Q: The target is a putative pre-16S rRNA nuclease from Pelagibacter ubique: MITIEDFKIKHTNKVRFIGLDLGSKRIGVSICDERQSIATPFKTINKTNTNELIDELKIIIKDNNIGGIIVGNPVNMDGSLGRSAQSVNDVASNISKSIDLPVILWDERLSTVGAFNLSSLLDVNVSKRVKTIDQNAAAFILQGAIDFLNN

The starting binder is an antibody Fv, its heavy (HC) and light (LC) chains each numbered sequentially: VH: EVQLVESGGGLVQPGGSLRLSCAASGFTFSSYYMNWVRQAPGKGLEWVGEIRNKALSYTTHYAESVKGRFTISRDDSKNSLYLQMNSLKTEDTAVYYCARGEEYILGSGWYSDYFDPWGQGTTVTVSS VL: DIVMTQTPLSLSVTPGQPASISCKSSQSLLDSDGKTYLNWVLQKPGQSPQRLIYEVSKRFSGVPDRFSGSGSGTDFTLKISRVEAEDVGVYYCMQSIQHPTFGQGTKLEIK

Where is the site?

A: It spans target residues Leu22 to Ile27, Lys47 to Asn51, and a loop and helix from Asn76 to Asn94. Binder residues always carry HC or LC. Every structure and effect on binding here is computed, not measured.

Q: With HC Gly107Asp and LC Gln98His, would the binder hold the target more firmly?

A: The starting design has no reliable pose, so the old contacts are unknown. The predicted hold is less firm. The variant cannot be placed reliably either, which leaves the decline unexplained.

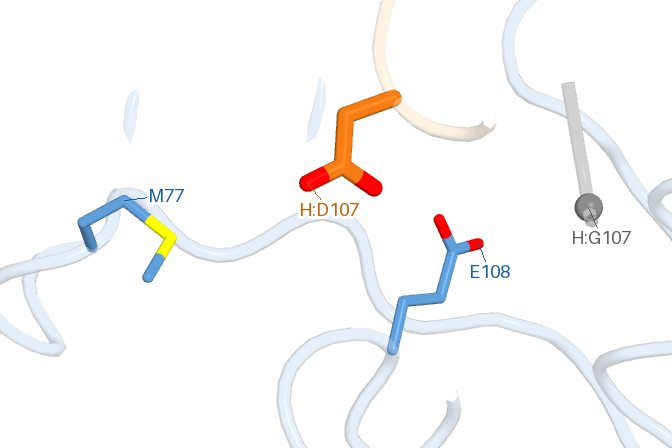
HC Gly107Asp, old binder overlaid on the new pose, with the old residue gray, the new orange, and target Met77 and Glu108 blue. The close-ups each come from a single predicted structure, whose polar contacts are dashed; only those that persist from model to model count as bonds in the text.

Q: Would you expect HC Gly101Ala with HC Glu102Pro to loosen the hold?

A: Both sit in CDR-H3, with unknown contacts. The predicted hold is essentially unchanged and the pose still uncertain, so the start remains the reference.

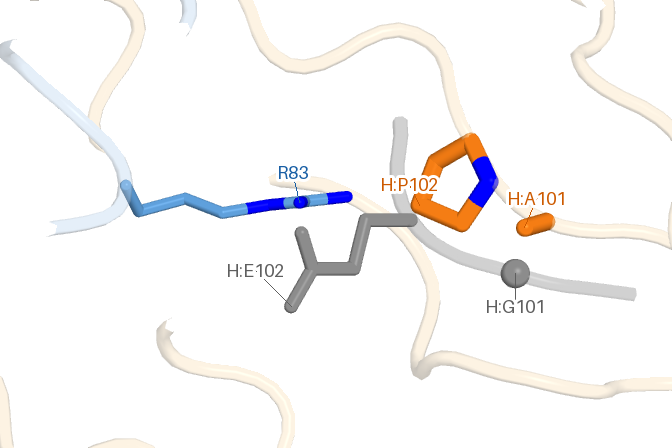
HC Gly101Ala and HC Glu102Pro, with target Arg83.

Q: If we introduce HC Glu102Tyr and HC Ile105Tyr, should the binder improve?

A: Again, these CDR-H3 residues have no known partners. Expect a probable decline, with no dependable pose to say why.

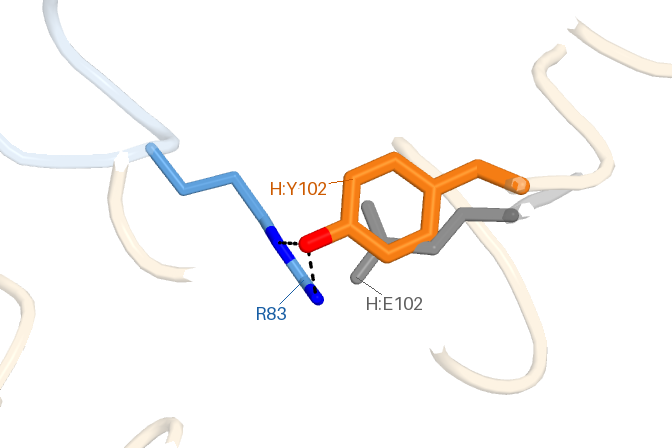
HC Glu102Tyr, with target Arg83.

Q: Does HC Glu102Pro with HC Ser112Pro, also in CDR-H3, favour or disfavour binding?

A: It favours predicted binding and becomes the reference. A pose emerges in which both prolines graze target Arg83. Proline restricts the backbone, so loop shape may matter more than contact, though neither mutation is isolated here.

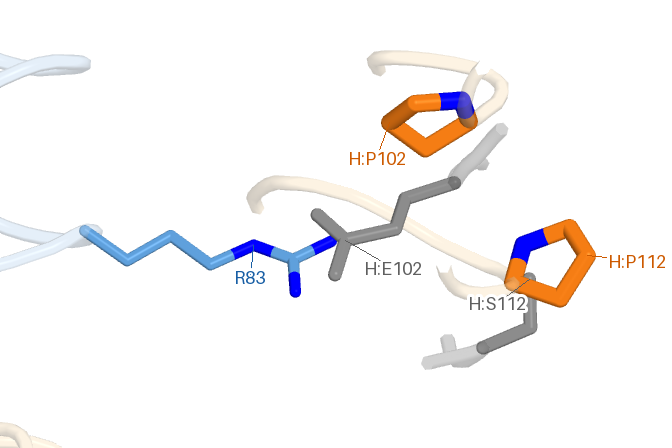
HC Glu102Pro and HC Ser112Pro, with target Arg83.

Q: Would HC Pro112Ser with LC His99Phe give a firmer hold?

A: HC Pro112 grazes target Arg83, and LC His99, in CDR-L3, grazes target Gln86. The predicted hold is about as firm as before, and the reference stays. Serine keeps its faint contact, phenylalanine finds no steady partner, and LC Ile97 loses its backbone hydrogen bond to target Gln86. HC Pro112 appears dispensable.

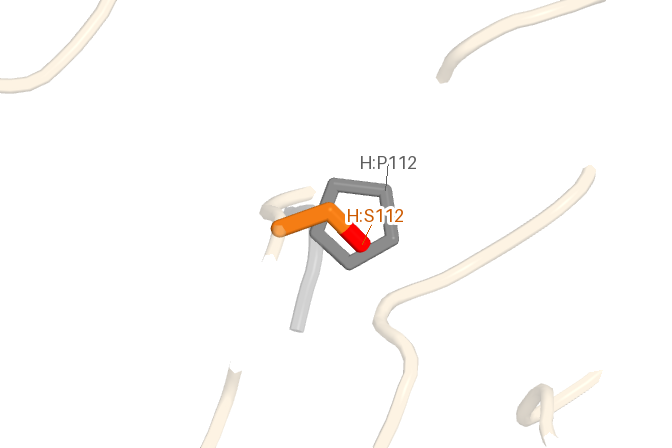
HC Pro112Ser, with no target residue close enough to draw.

Q: Would HC Pro102Asp with HC Pro112Ser loosen the hold?

A: Both prolines brush target Arg83. Yes, the modelled hold loosens, and the pose becomes uncertain. Since HC Ser112 is tolerated in the previous variant, suspicion falls on HC Pro102Asp, perhaps through lost rigidity.

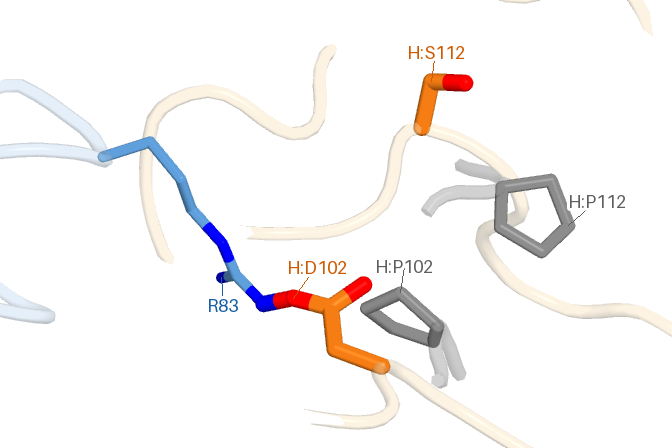
HC Pro102Asp and HC Pro112Ser, with target Arg83.

Q: Should we expect improvement from HC Ser108Thr with HC Pro112Ser?

A: These CDR-H3 residues lightly touch target Lys25 and Arg83, respectively. Expect no meaningful change. Threonine keeps the light contact, suggesting its extra methyl adds little, while HC Ser112 has no steady partner.

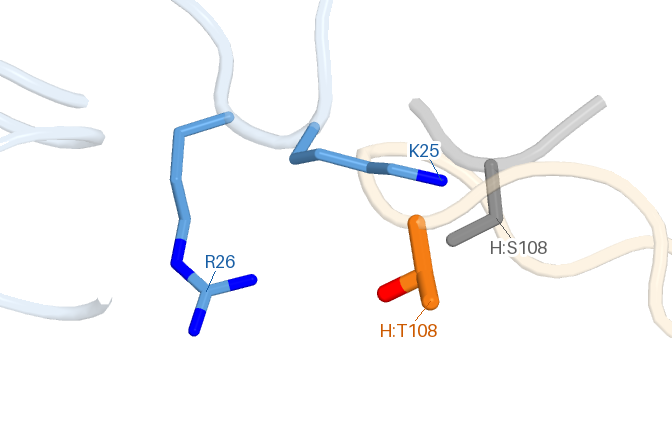
HC Ser108Thr, with target Lys25 and Arg26.

Q: Comment on whether HC Trp110Tyr, HC Tyr111Trp and HC Pro112Ser together favour binding.

A: In CDR-H3, HC Trp110 lies against target Arg83 and hydrogen-bonds to target Ser87, while the other two skim that arginine. The combination disfavours predicted binding. HC Tyr110 bonds to target Lys25 instead, and HC Trp111 takes over packing on target Arg83 and Ser87. HC Glu50 gains a salt bridge to target Arg83, but the positive HC Arg52 also comes close to it, and HC Tyr104 and LC Asp31 lose packing. Repulsion and lost packing may outweigh the gains.

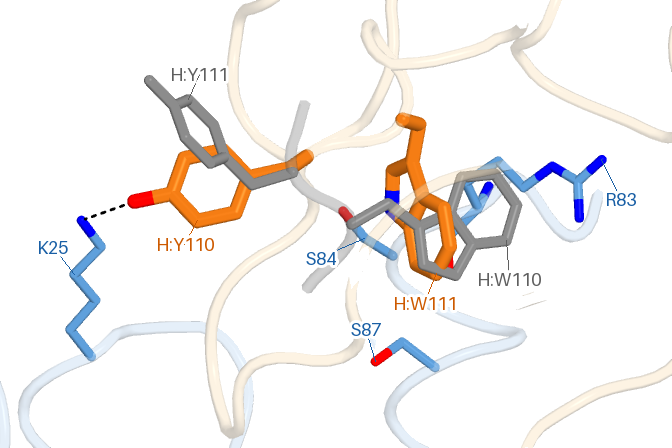
HC Trp110Tyr and HC Tyr111Trp, old binder overlaid on the new pose, with target Lys25, Arg83, Ser84 and Ser87.

Q: Would the binder hold more firmly with HC Tyr33Phe, HC Pro112Ser and LC His99Phe?

A: HC Tyr33, in CDR-H1, has no steady target contact, and the others graze target Arg83 and Gln86. Yes, the predicted hold is firmer, and all three enter the reference. Their own contacts stay the same, but HC Arg52 gains a hydrogen bond to target Gln86, the LC Ser96 backbone gains one to target Arg83, and HC Leu56 meets target Ser87. HC Leu106 leaves target Val91.

The other two mutations are neutral as a pair, which points to HC Tyr33Phe. Removing its hydroxyl may let neighbouring loops settle differently.

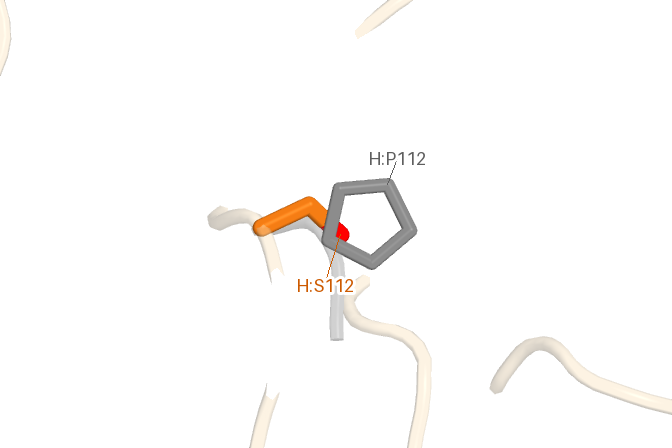
HC Pro112Ser, with no target residue within drawing range.

Q: Would you expect HC Ala55Asn, LC Ser28Arg and LC Tyr37Trp to loosen the hold?

A: HC Ala55, in CDR-H2, hydrogen-bonds through its backbone to target Thr50. In CDR-L1, LC Ser28 brushes target Asp78 and LC Tyr37 rests on target Arg83. No, the predicted hold is about the same, and the reference stays. Asparagine keeps the backbone bonds and adds contacts with target Thr48 and Asn49, tryptophan keeps the packing, and arginine finds no steady partner. The HC Arg52 bond to target Gln86 and HC Leu56 packing on target Ser87 disappear, possibly cancelling the gains.

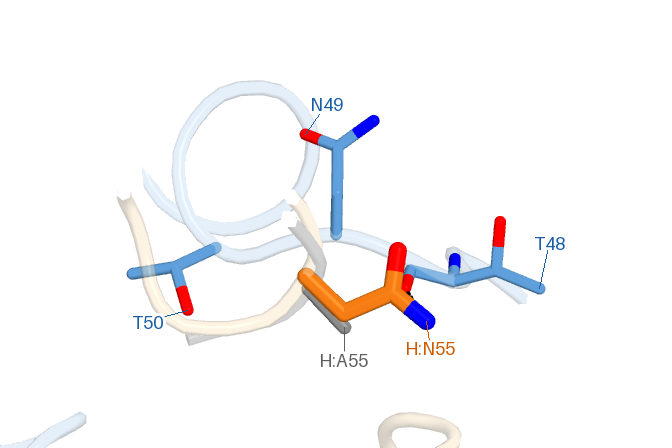
HC Ala55Asn, with target Thr48, Asn49 and Thr50.

Q: If we introduce HC Arg52Tyr, HC Gly107Glu and LC Phe99Leu, should the binder improve?

A: HC Arg52, in CDR-H2, bonds to target Gln86 and forms a salt bridge with target Asp90. HC Gly107 pairs backbone to backbone with target Lys25 and Arg26, and LC Phe99 skims target Gln86. No, expect a large decline, with no reliable pose. Tyrosine cannot replace the charge, and glutamate may crowd the backbone pairing, but the blame cannot be apportioned.

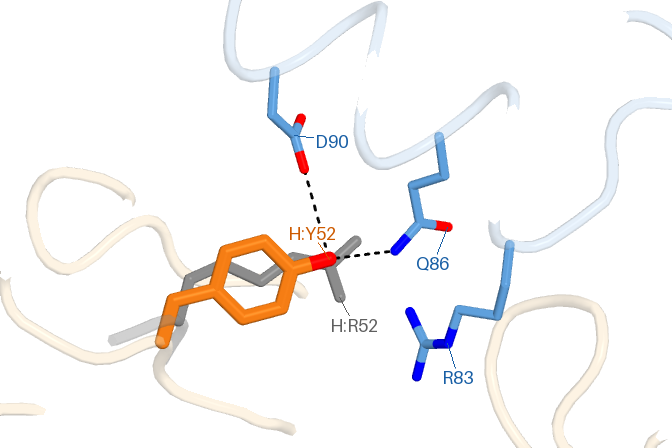
HC Arg52Tyr, with target Arg83, Gln86 and Asp90.

Q: Do HC Ser31Asp, HC Pro117Tyr and LC Phe99His favour or disfavour binding?

A: HC Ser31 in CDR-H1 and HC Pro117 in CDR-H3 lack steady contacts, and LC Phe99 skims target Gln86. The set favours predicted binding and becomes the reference. The new residues add no contacts, and HC Arg52 loses its bond to target Gln86, so contacts do not explain the gain.

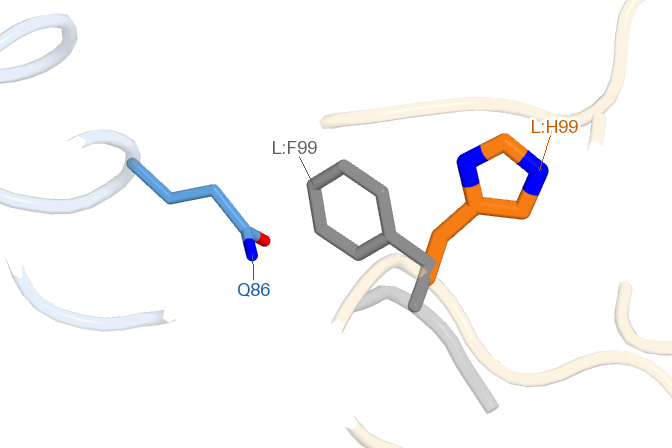
LC Phe99His, with target Gln86.

Q: Would LC Ser96Trp make the hold firmer?

A: This CDR-L3 serine hydrogen-bonds to target Arg83 through both backbone and side chain. No, the predicted hold is far less firm, and the pose becomes unreliable. Tryptophan lacks the hydroxyl and is probably too bulky here.

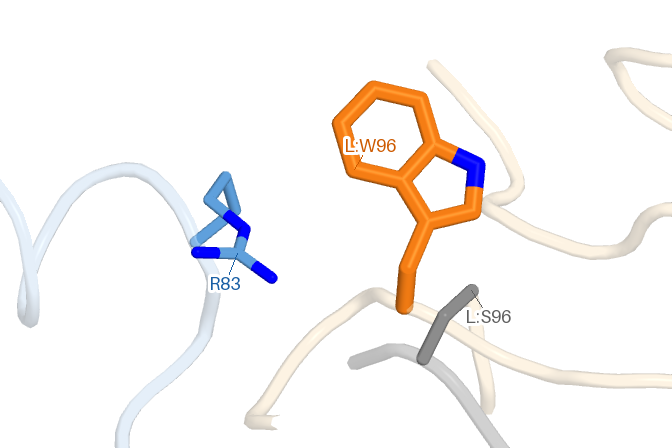
LC Ser96Trp, with target Arg83.

Q: Would HC Tyr114Thr loosen the hold?

A: This CDR-H3 tyrosine lies against target Arg83. Yes, the modelled hold loosens greatly. Threonine makes no steady contact, and bonds shift elsewhere: HC Arg52, HC Ser57 and HC Thr59 gain hydrogen bonds, while HC Ala55 and HC His61 lose some. The ring probably supports the arginine in a way a short side chain cannot.

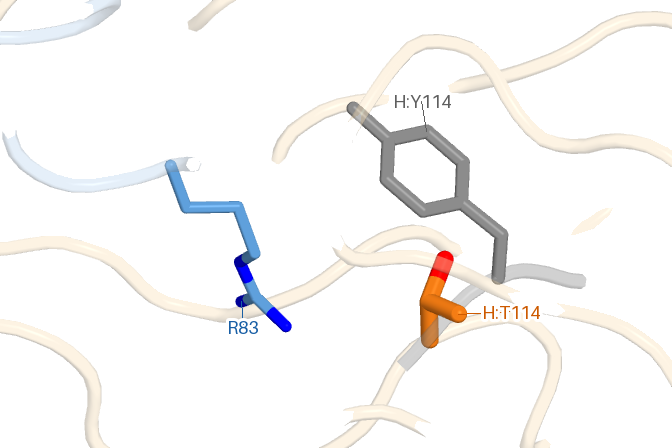
HC Tyr114Thr, with target Arg83.

Q: Which design comes out best?

A: The one carrying HC Ser31Asp, HC Tyr33Phe, HC Glu102Pro and HC Pro117Tyr. It is predicted to bind far better than the start, with moderate confidence in its interface: VH: EVQLVESGGGLVQPGGSLRLSCAASGFTFSDYFMNWVRQAPGKGLEWVGEIRNKALSYTTHYAESVKGRFTISRDDSKNSLYLQMNSLKTEDTAVYYCARGPEYILGSGWYSDYFDYWGQGTTVTVSS VL: DIVMTQTPLSLSVTPGQPASISCKSSQSLLDSDGKTYLNWVLQKPGQSPQRLIYEVSKRFSGVPDRFSGSGSGTDFTLKISRVEAEDVGVYYCMQSIQHPTFGQGTKLEIK

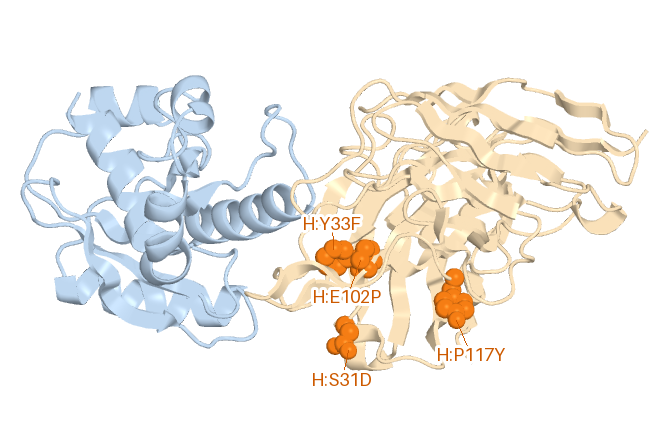
The final complex, target pale blue and binder pale orange, with side chains that differ from the start as orange spheres.

Q: What does this target want from a binder?

A: The predictions favour enclosing target Arg83 with aromatic rings at HC Trp110, HC Tyr114 and LC Tyr37, a negative charge at HC Asp113, and a small hydrogen-bonding side chain at LC Ser96. Around that centre, positive HC Arg52 pairs with target Asp90, hydrophobic HC Leu106 covers target Ile27, and the backbones of HC Ala55 and HC Gly107 bond to target Thr50 and Lys25. HC Pro102 and HC Phe33 seem to help indirectly.

They argue most clearly against bulk at LC Ser96 and losing the ring of HC Tyr114. Less certainly, since those mutations come in groups, they disfavour acidic replacements for HC Pro102 or HC Gly107, and removing the charge of HC Arg52.